The target is a single-stranded DNA-binding protein from Bacillota, a kind of protein that coats and protects exposed DNA strands. The site is a stretch of beta strands and nearby loops, with nonpolar side chains bordered by charged ones.

The target sequence, possibly one domain of the protein: MNTIVLMGRLARDPETKLTSTQKGQTKVSRFPLVVKRNRTSKAFVVMITAYGNNAEFVEKYLEKGIKIALSGELVISQIKDEQTGTASYYTEVIMDNVEFAEAKTKKEESDGFQPAEKRKIPFDIPEELEQEMPFR

The starting design, a three-helix minibinder of 65 residues: GEEEEEEEVRFQAGNLMFFLREYGPEIFKNREELEDFKRRVRRAQRSGDLEELERLMEEFIRRMQ

This is the structural model for those sequences.
């Protein structure tokens, strides 16, 4: 089993392209994800690669600055450094599942639609001391 | 120990060099700045200077954002 879970923000907009395989073309999206290290203020960047339907999601919905949580397969790859002739290694994650980790701020509230599940009066009490009013 | 630090330095330098190849031309103003940054990464790698590699990574992240 090979599964890693990350939460972070996109450092740049994704790059998406079609790549050819023996079975035809598949969409591939790649983006750098900035992840905070546990218990420190330091950050680390990891390349995320998505294929197929995941690549379409990335292309359509993700952009620089968006916070996401994802799971995927950890892959360590080798690249040859042509200046030294030695091998270098880098980490990437092949994205499997993804979700937004942060609520949007403005667009959702400006839409004049009536949400079906929000039929109730939402002001359950922002800061009104929220005492257990058994009834609202 | 020393072996752990050498492995970490090599791994971090490799990741940073990879990102410099992928995004360097887009986030540095000219080739001279990019090549200077690469030289600093390689120097830190050769000297095993993990603190410098971490500083270089932080600077790279700031430039990307």

The binder begins with helices 1 and 3 against the target. Each new design mutates the best design so far and replaces it only if it fares better. All structures and outcomes here are computed, not measured, so real binding may differ.

Q: In binder helix 1, F11 rests on target T91 and R21 on target I79. How does F11L/R21N rate?

A: Most likely neutral for predicted binding, so the starting design stays. Neither L11 nor N21 keeps a steady hold on the target, which suggests that the two original contacts are dispensable here.

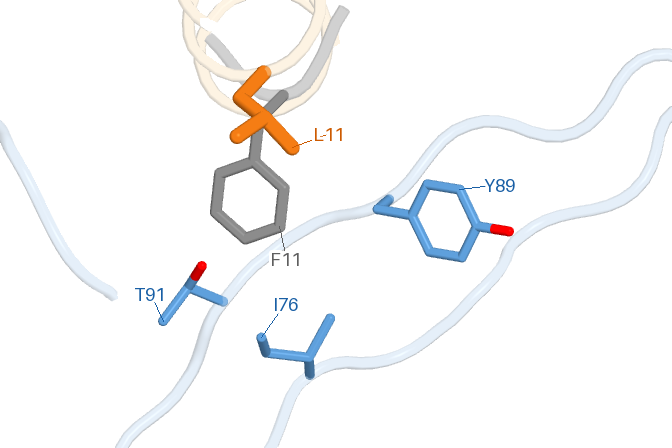
F11L near target I76, Y89 and T91, with the old side chain in gray, the new one in orange and target residues in blue. Throughout, dashed lines are the polar contacts of just the one model drawn; the text counts only contacts that most of the models share.

Q: Binder G14, in helix 1, grazes target S88, Y89 and Y90, while R21 meets target I79. Should we worry about G14V/R21N?

A: Yes, binding is predicted to worsen, and the pair is dropped. The binder can no longer be placed reliably. Since R21N was tolerated in the previous design, suspicion falls on valine crowding a spot where glycine has no side chain.

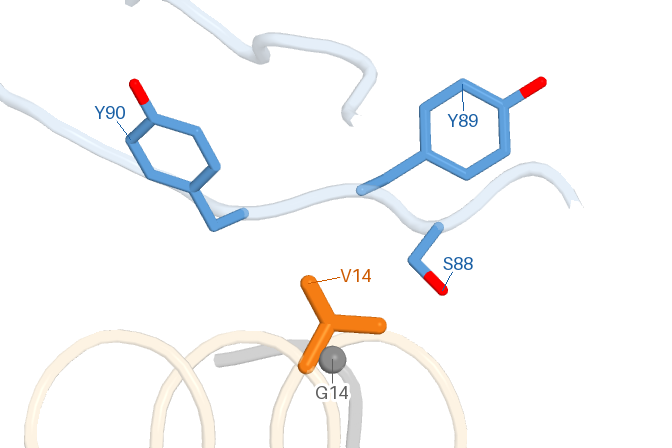
G14V beside target S88, Y89 and Y90.

Q: Binder R10, in helix 1, has no steady target partner. Does R10Q keep, gain or lose binding?

A: It is expected to keep it, and is not adopted. Q10 finds no partner either, and binder Q65 slips off target A11 at no apparent cost.

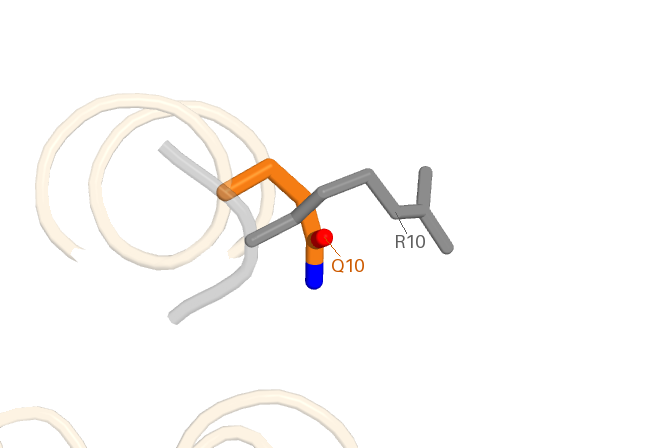
R10Q, with no target residue near enough to draw.

Q: Binder Y23, in helix 1, lies against target R12, P32 and M47. Would Y23Q help or hurt?

A: It hurts predicted binding badly, so Y23 stays. No dependable bound structure emerges. A broad aromatic ring can cover proline, methionine and the stem of an arginine, a job that flexible, polar glutamine probably cannot do.

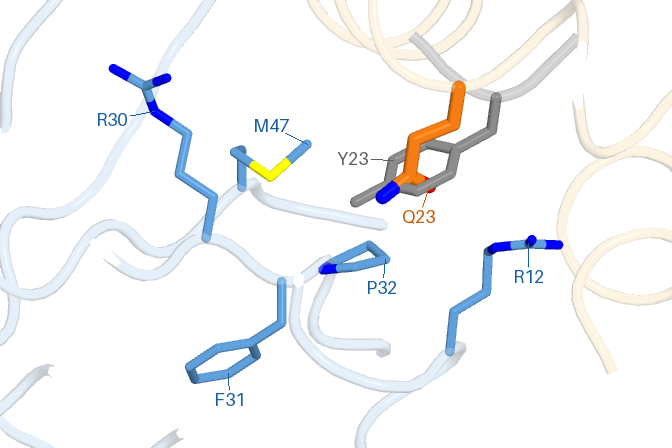
Y23Q among target R12, R30, F31, P32 and M47.

Q: Binder M64, in helix 3, nestles against target A11, R12 and P32, with a backbone hydrogen bond to R12. How does M64E rate?

A: Very harmful in the prediction, and it is discarded. The binder's placement becomes uncertain, plausibly because tucking a charged group into methionine's place costs more than the nearby arginine can repay.

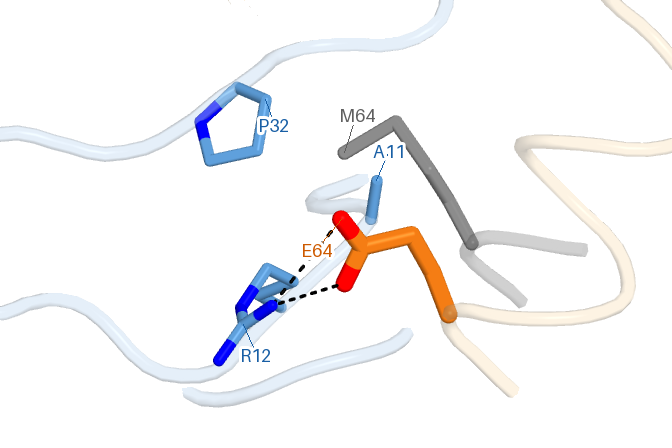
M64E beside target A11, R12 and P32.

Q: Binder E35, in helix 2, has no steady target contact, while M64 meets target A11, R12 and P32. Is E35L/M64Q cause for concern?

A: Yes, predicted binding falls sharply, with no reliable complex, and neither mutation is kept. E35L is not tested alone, but the result fits the idea that position 64 dislikes polar side chains even without a charge.

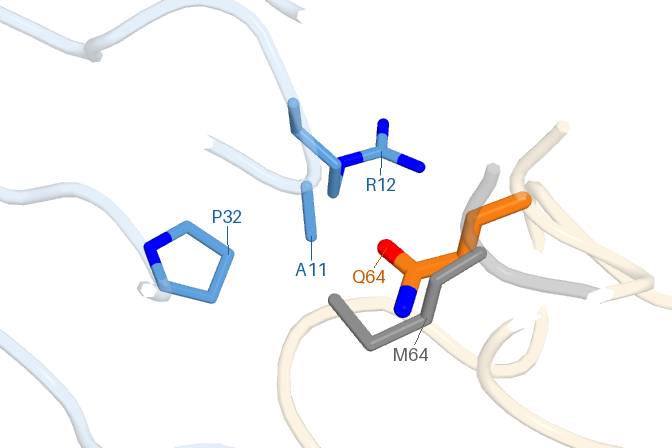
M64Q beside target A11, R12 and P32.

Q: Neither binder L20 in helix 1 nor Q45 in helix 2 steadily touches the target. Does L20M/Q45H keep, gain or lose binding?

A: It is predicted to gain, and becomes the best design so far. M20 stays out of the interface, and H45 only brushes target T86 and S88. Elsewhere, binder R10 now leans on target Y89, binder N15 forms a backbone-to-backbone hydrogen bond with that tyrosine, and binder M17 meets target I79. Helix 1 may be seated better, though neither mutation can take the credit alone.

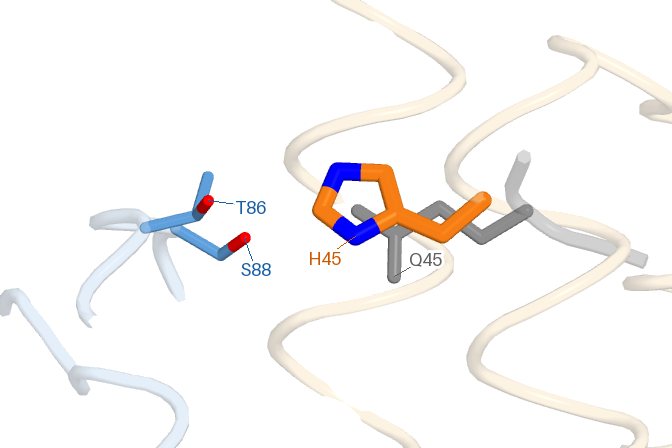
Q45H near target T86 and S88.

Q: With binder R10 now leaning on target Y89, would R10Q help or hurt?

A: It helps predicted binding and is carried forward. Q10 only skims target A87, S88 and Y89, which hardly explains the gain. The same mutation was neutral earlier, so its value seems to depend on the rest of the binder.

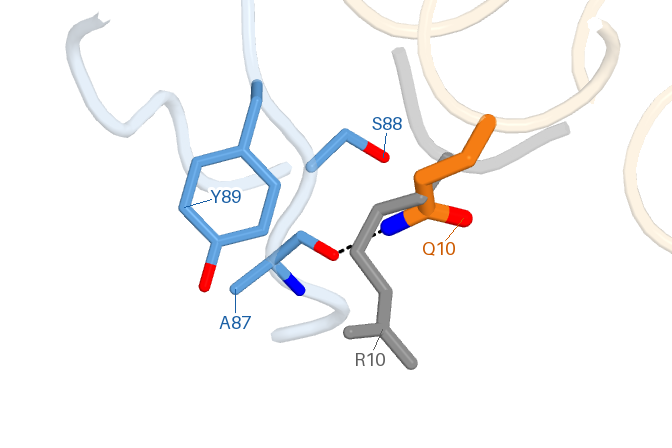
R10Q near target A87, S88 and Y89.

Q: Binder F60, in helix 3, makes no lasting contact with the target. How does F60L rate?

A: Beneficial, the prediction says, and it joins the best design so far. L60 makes no lasting contact either. Leucine might let the helices fit together better, but the interface offers no explanation.

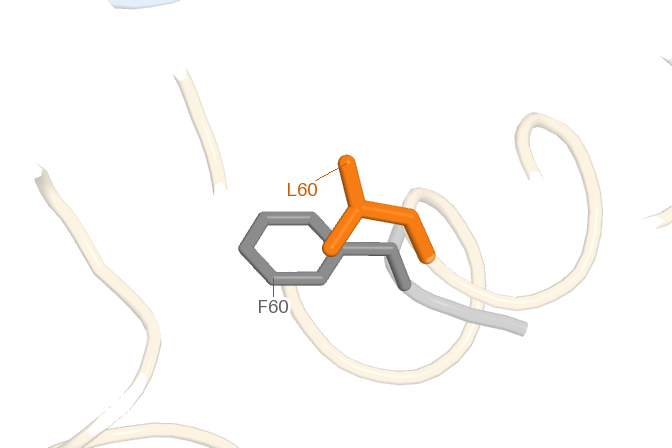
F60L, with no target residue close enough to show.

Q: Binder G14 now makes a backbone hydrogen bond to target S88. Should G14I worry us?

A: Yes, binding is predicted to be far weaker, so glycine stays. The binder has no convincing position on the target. Branched isoleucine probably prevents the close approach that a backbone hydrogen bond needs.

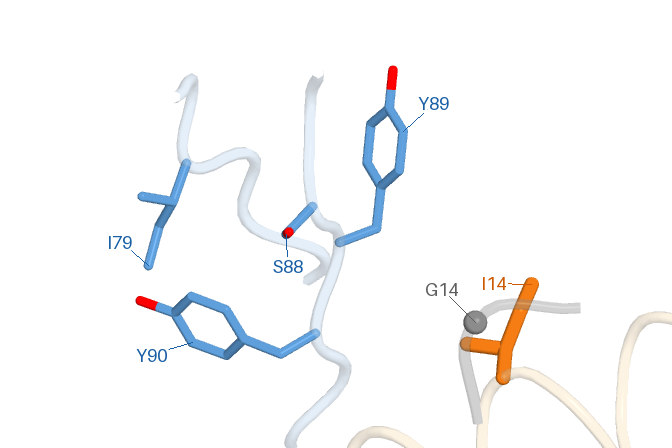
G14I among target I79, S88, Y89 and Y90.

Q: In binder helix 1, G14 hydrogen bonds to target S88 and E22 forms a salt bridge with target R30. Does G14F/E22Q keep, gain or lose binding?

A: It is expected to lose a great deal, and is set aside. No trustworthy complex emerges. Phenylalanine adds bulk and glutamine removes the charge that pairs with R30, so either could contribute.

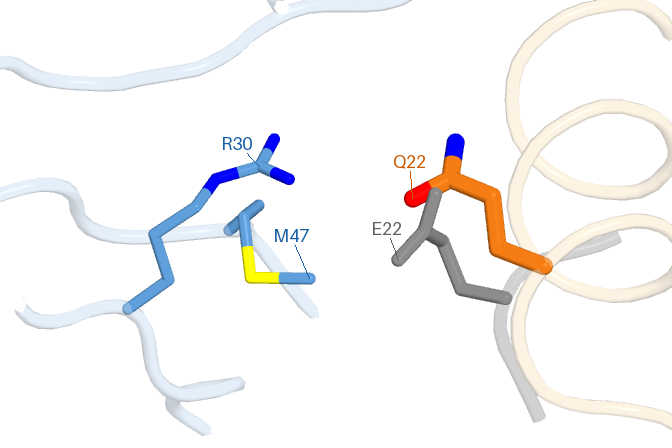
E22Q near target R30 and M47, with the variant laid onto the earlier design's pose.

Q: Binder F18, in helix 1, sits against target M47 and Y90. Would F18Y help or hurt?

A: Neither, really: predicted binding is about level, and F18 stays. Y18 retains both contacts and adds a hydrogen bond to target R30. That bond may simply replace one with water, for little net benefit.

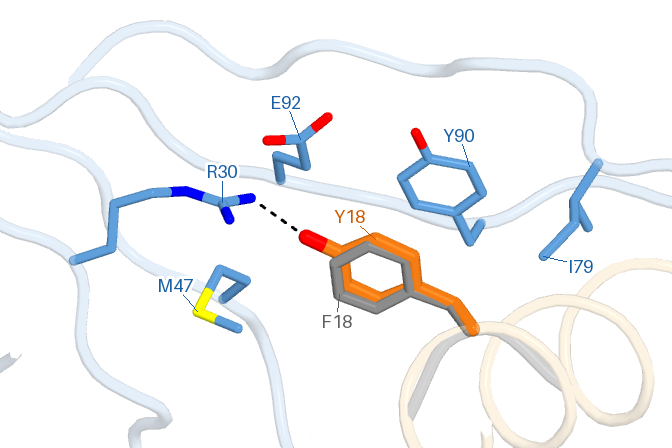
F18Y among target R30, M47, I79, Y90 and E92.

Q: Binder G14 has its backbone hydrogen bond to target S88. How does G14F rate on its own?

A: Very harmful to predicted binding, and it is rejected. The binder cannot be placed with confidence even with E22 intact. The large ring is enough, presumably through crowding, which leaves the effect of E22Q unknown.

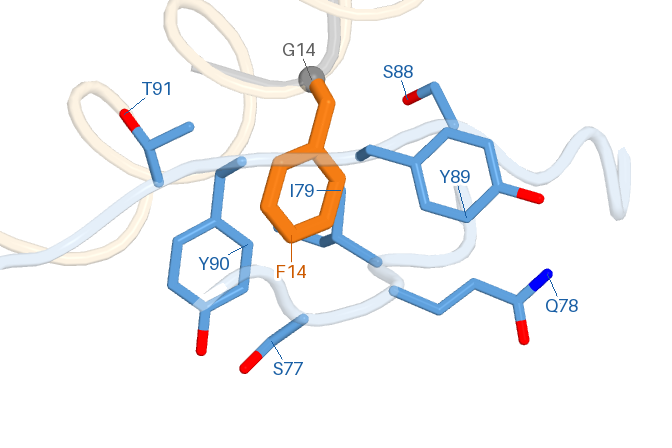
G14F near target I79, S88, Y89 and Y90, with the variant laid onto the earlier design's pose.

Q: Binder M17, in helix 1, touches target I79 and D81, while M64 touches target A11, R12 and P32. Is M17F/M64L anything to worry about?

A: No, it is predicted to enhance binding, and both mutations are kept. F17 has the same partners as M17. L64 preserves the backbone hydrogen bond to R12 and now rests against target V45. Binder F19 picks up target P32, while binder R21 loses a hydrogen bond to the backbone of target K80. Snugger nonpolar packing is a plausible reason, but the two mutations' shares cannot be separated.

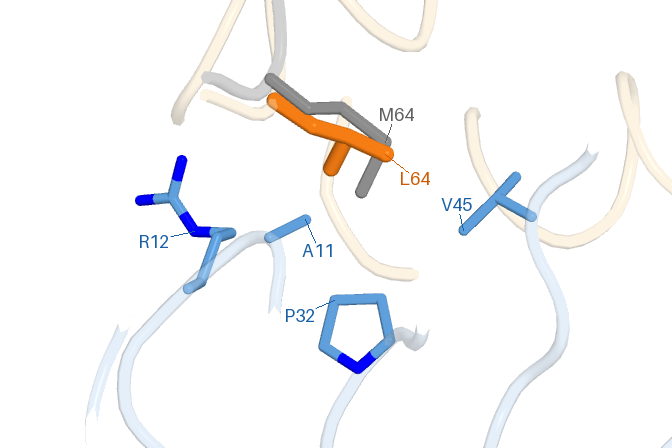
M64L beside target A11, R12, P32 and V45.

Q: Binder V41, in helix 2, has no regular target partner. Does V41I keep, gain or lose binding?

A: It is expected to keep it, so V41 remains. I41 has no partner either, and the binder seems to absorb the extra carbon easily.

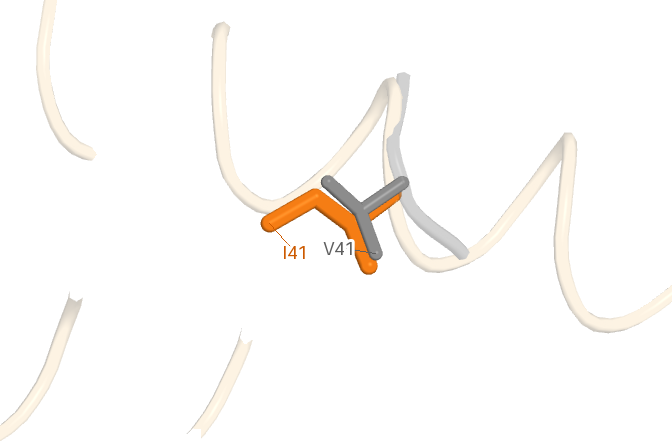
V41I, with no target residue within drawing range.

Q: Binder V9 in helix 1 and K38 in helix 2 both lack steady target contacts. Would V9A/K38L help or hurt?

A: It hurts modelled binding and is dropped. A9 stays clear of the target, L38 grazes target L129, and binder R42 loses its packing against target D81. That loss might matter, as might a change within the binder, but neither mutation can be singled out.

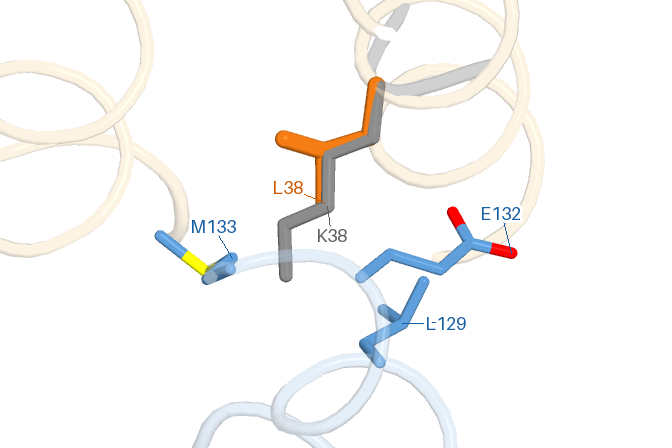
K38L near target L129, E132 and M133, with the old binder laid onto the new pose.

Q: Binder L64 rests against target V45 and makes a backbone hydrogen bond to target R12. How does L64G rate?

A: Very harmful to computed binding, so leucine stays. The bound arrangement becomes uncertain. Glycine could in principle make the same backbone bond, but it offers no nonpolar side chain and may fray the end of the helix.

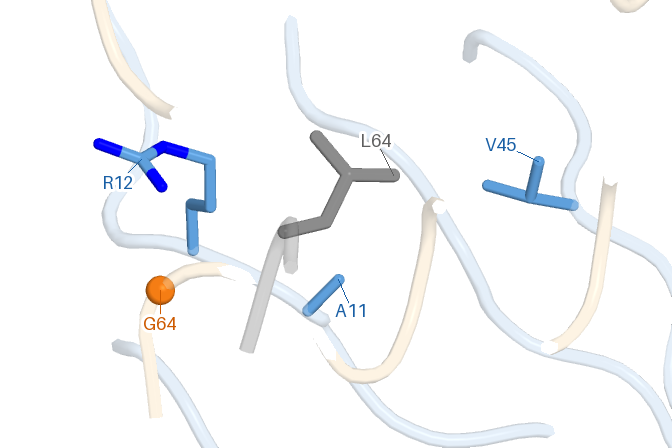
L64G near target A11, R12 and V45, with the variant laid onto the earlier design's pose.

Q: Binder G14 now brushes target I79, S88, Y89 and Y90, and F18 lies against target M47 and Y90. Should we worry about G14Q/F18N?

A: Yes, predicted binding is far worse, with no reliable placement, and the pair is discarded. Glutamine may crowd position 14, while asparagine gives up an aromatic contact. Either change, or both, could be responsible.

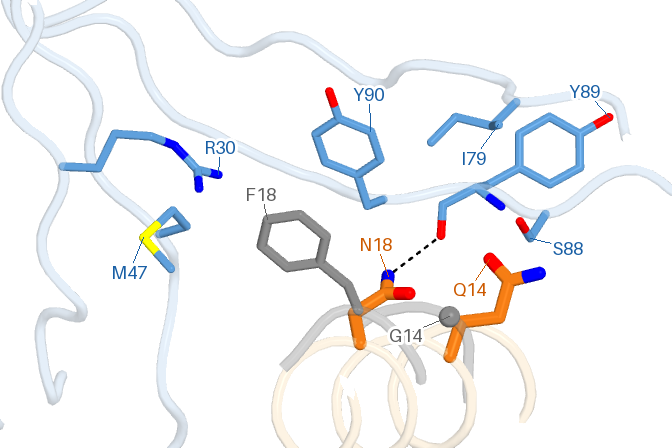
F18N and G14Q among target R30, M47, I79, S88, Y89 and Y90.

Q: Binder E35, in helix 2, has no stable contact with the target. Does E35Q keep, gain or lose binding?

A: It is predicted to keep it, and is not adopted. Q35 also makes no stable contact. Binder E26 no longer sits close to the like charge of target E15, but this brings no evident benefit.

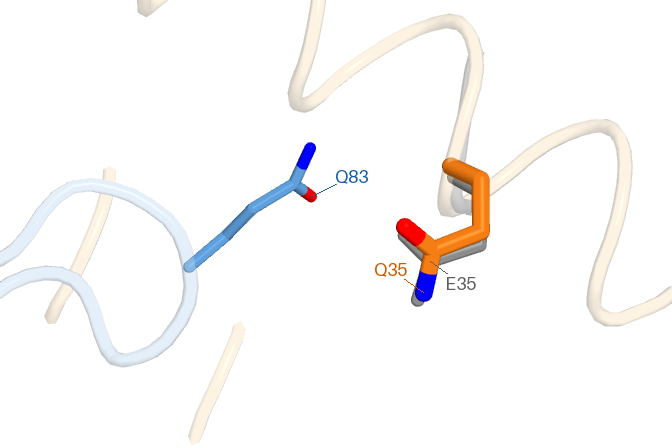
E35Q with target Q83.

The best design overall carries R10Q/M17F/L20M/Q45H/F60L/M64L. It is predicted to bind far better than the start, and its interface is modelled with confidence.

Its sequence: GEEEEEEEVQFQAGNLFFFMREYGPEIFKNREELEDFKRRVRRAHRSGDLEELERLMEELIRRLQ

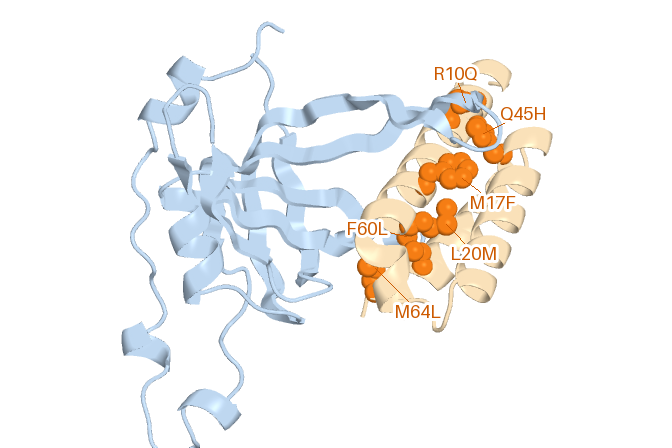
The whole final complex, with the target in pale blue, the binder in pale orange and the side chains that differ from the start as orange spheres.

So what does this target want? The predictions favor a nonpolar face over target P32, F44, V45, M47 and Y90. Binder helix 1 supplies the aromatic rings of F18, F19 and Y23, with F17 reaching target I79, and helix 3 supplies M57, I61 and L64. The evidence is most direct at binder position 23, where tyrosine far outperforms glutamine, and at 64, which accepts methionine or leucine. Position 18 takes phenylalanine or tyrosine. At 14, close to target S88 through Y90, glycine is favored, since every design with a side chain there fares worse.

Polar contacts surround this face. Binder E22 pairs with target R30, binder E26 with target R12, binder E8 and E54 with target R37, and binder R42 with target D81, while binder Q10 and N15 hydrogen bond to the target's backbone. None of these salt bridges is tested alone, so their individual worth is uncertain.

The predictions argue against bulk at binder position 14, losing the ring at 23, and a polar, charged or absent side chain at 64. They also favor looking beyond direct contacts, as with leucine at 60, and revisiting a neutral mutation once its surroundings have changed.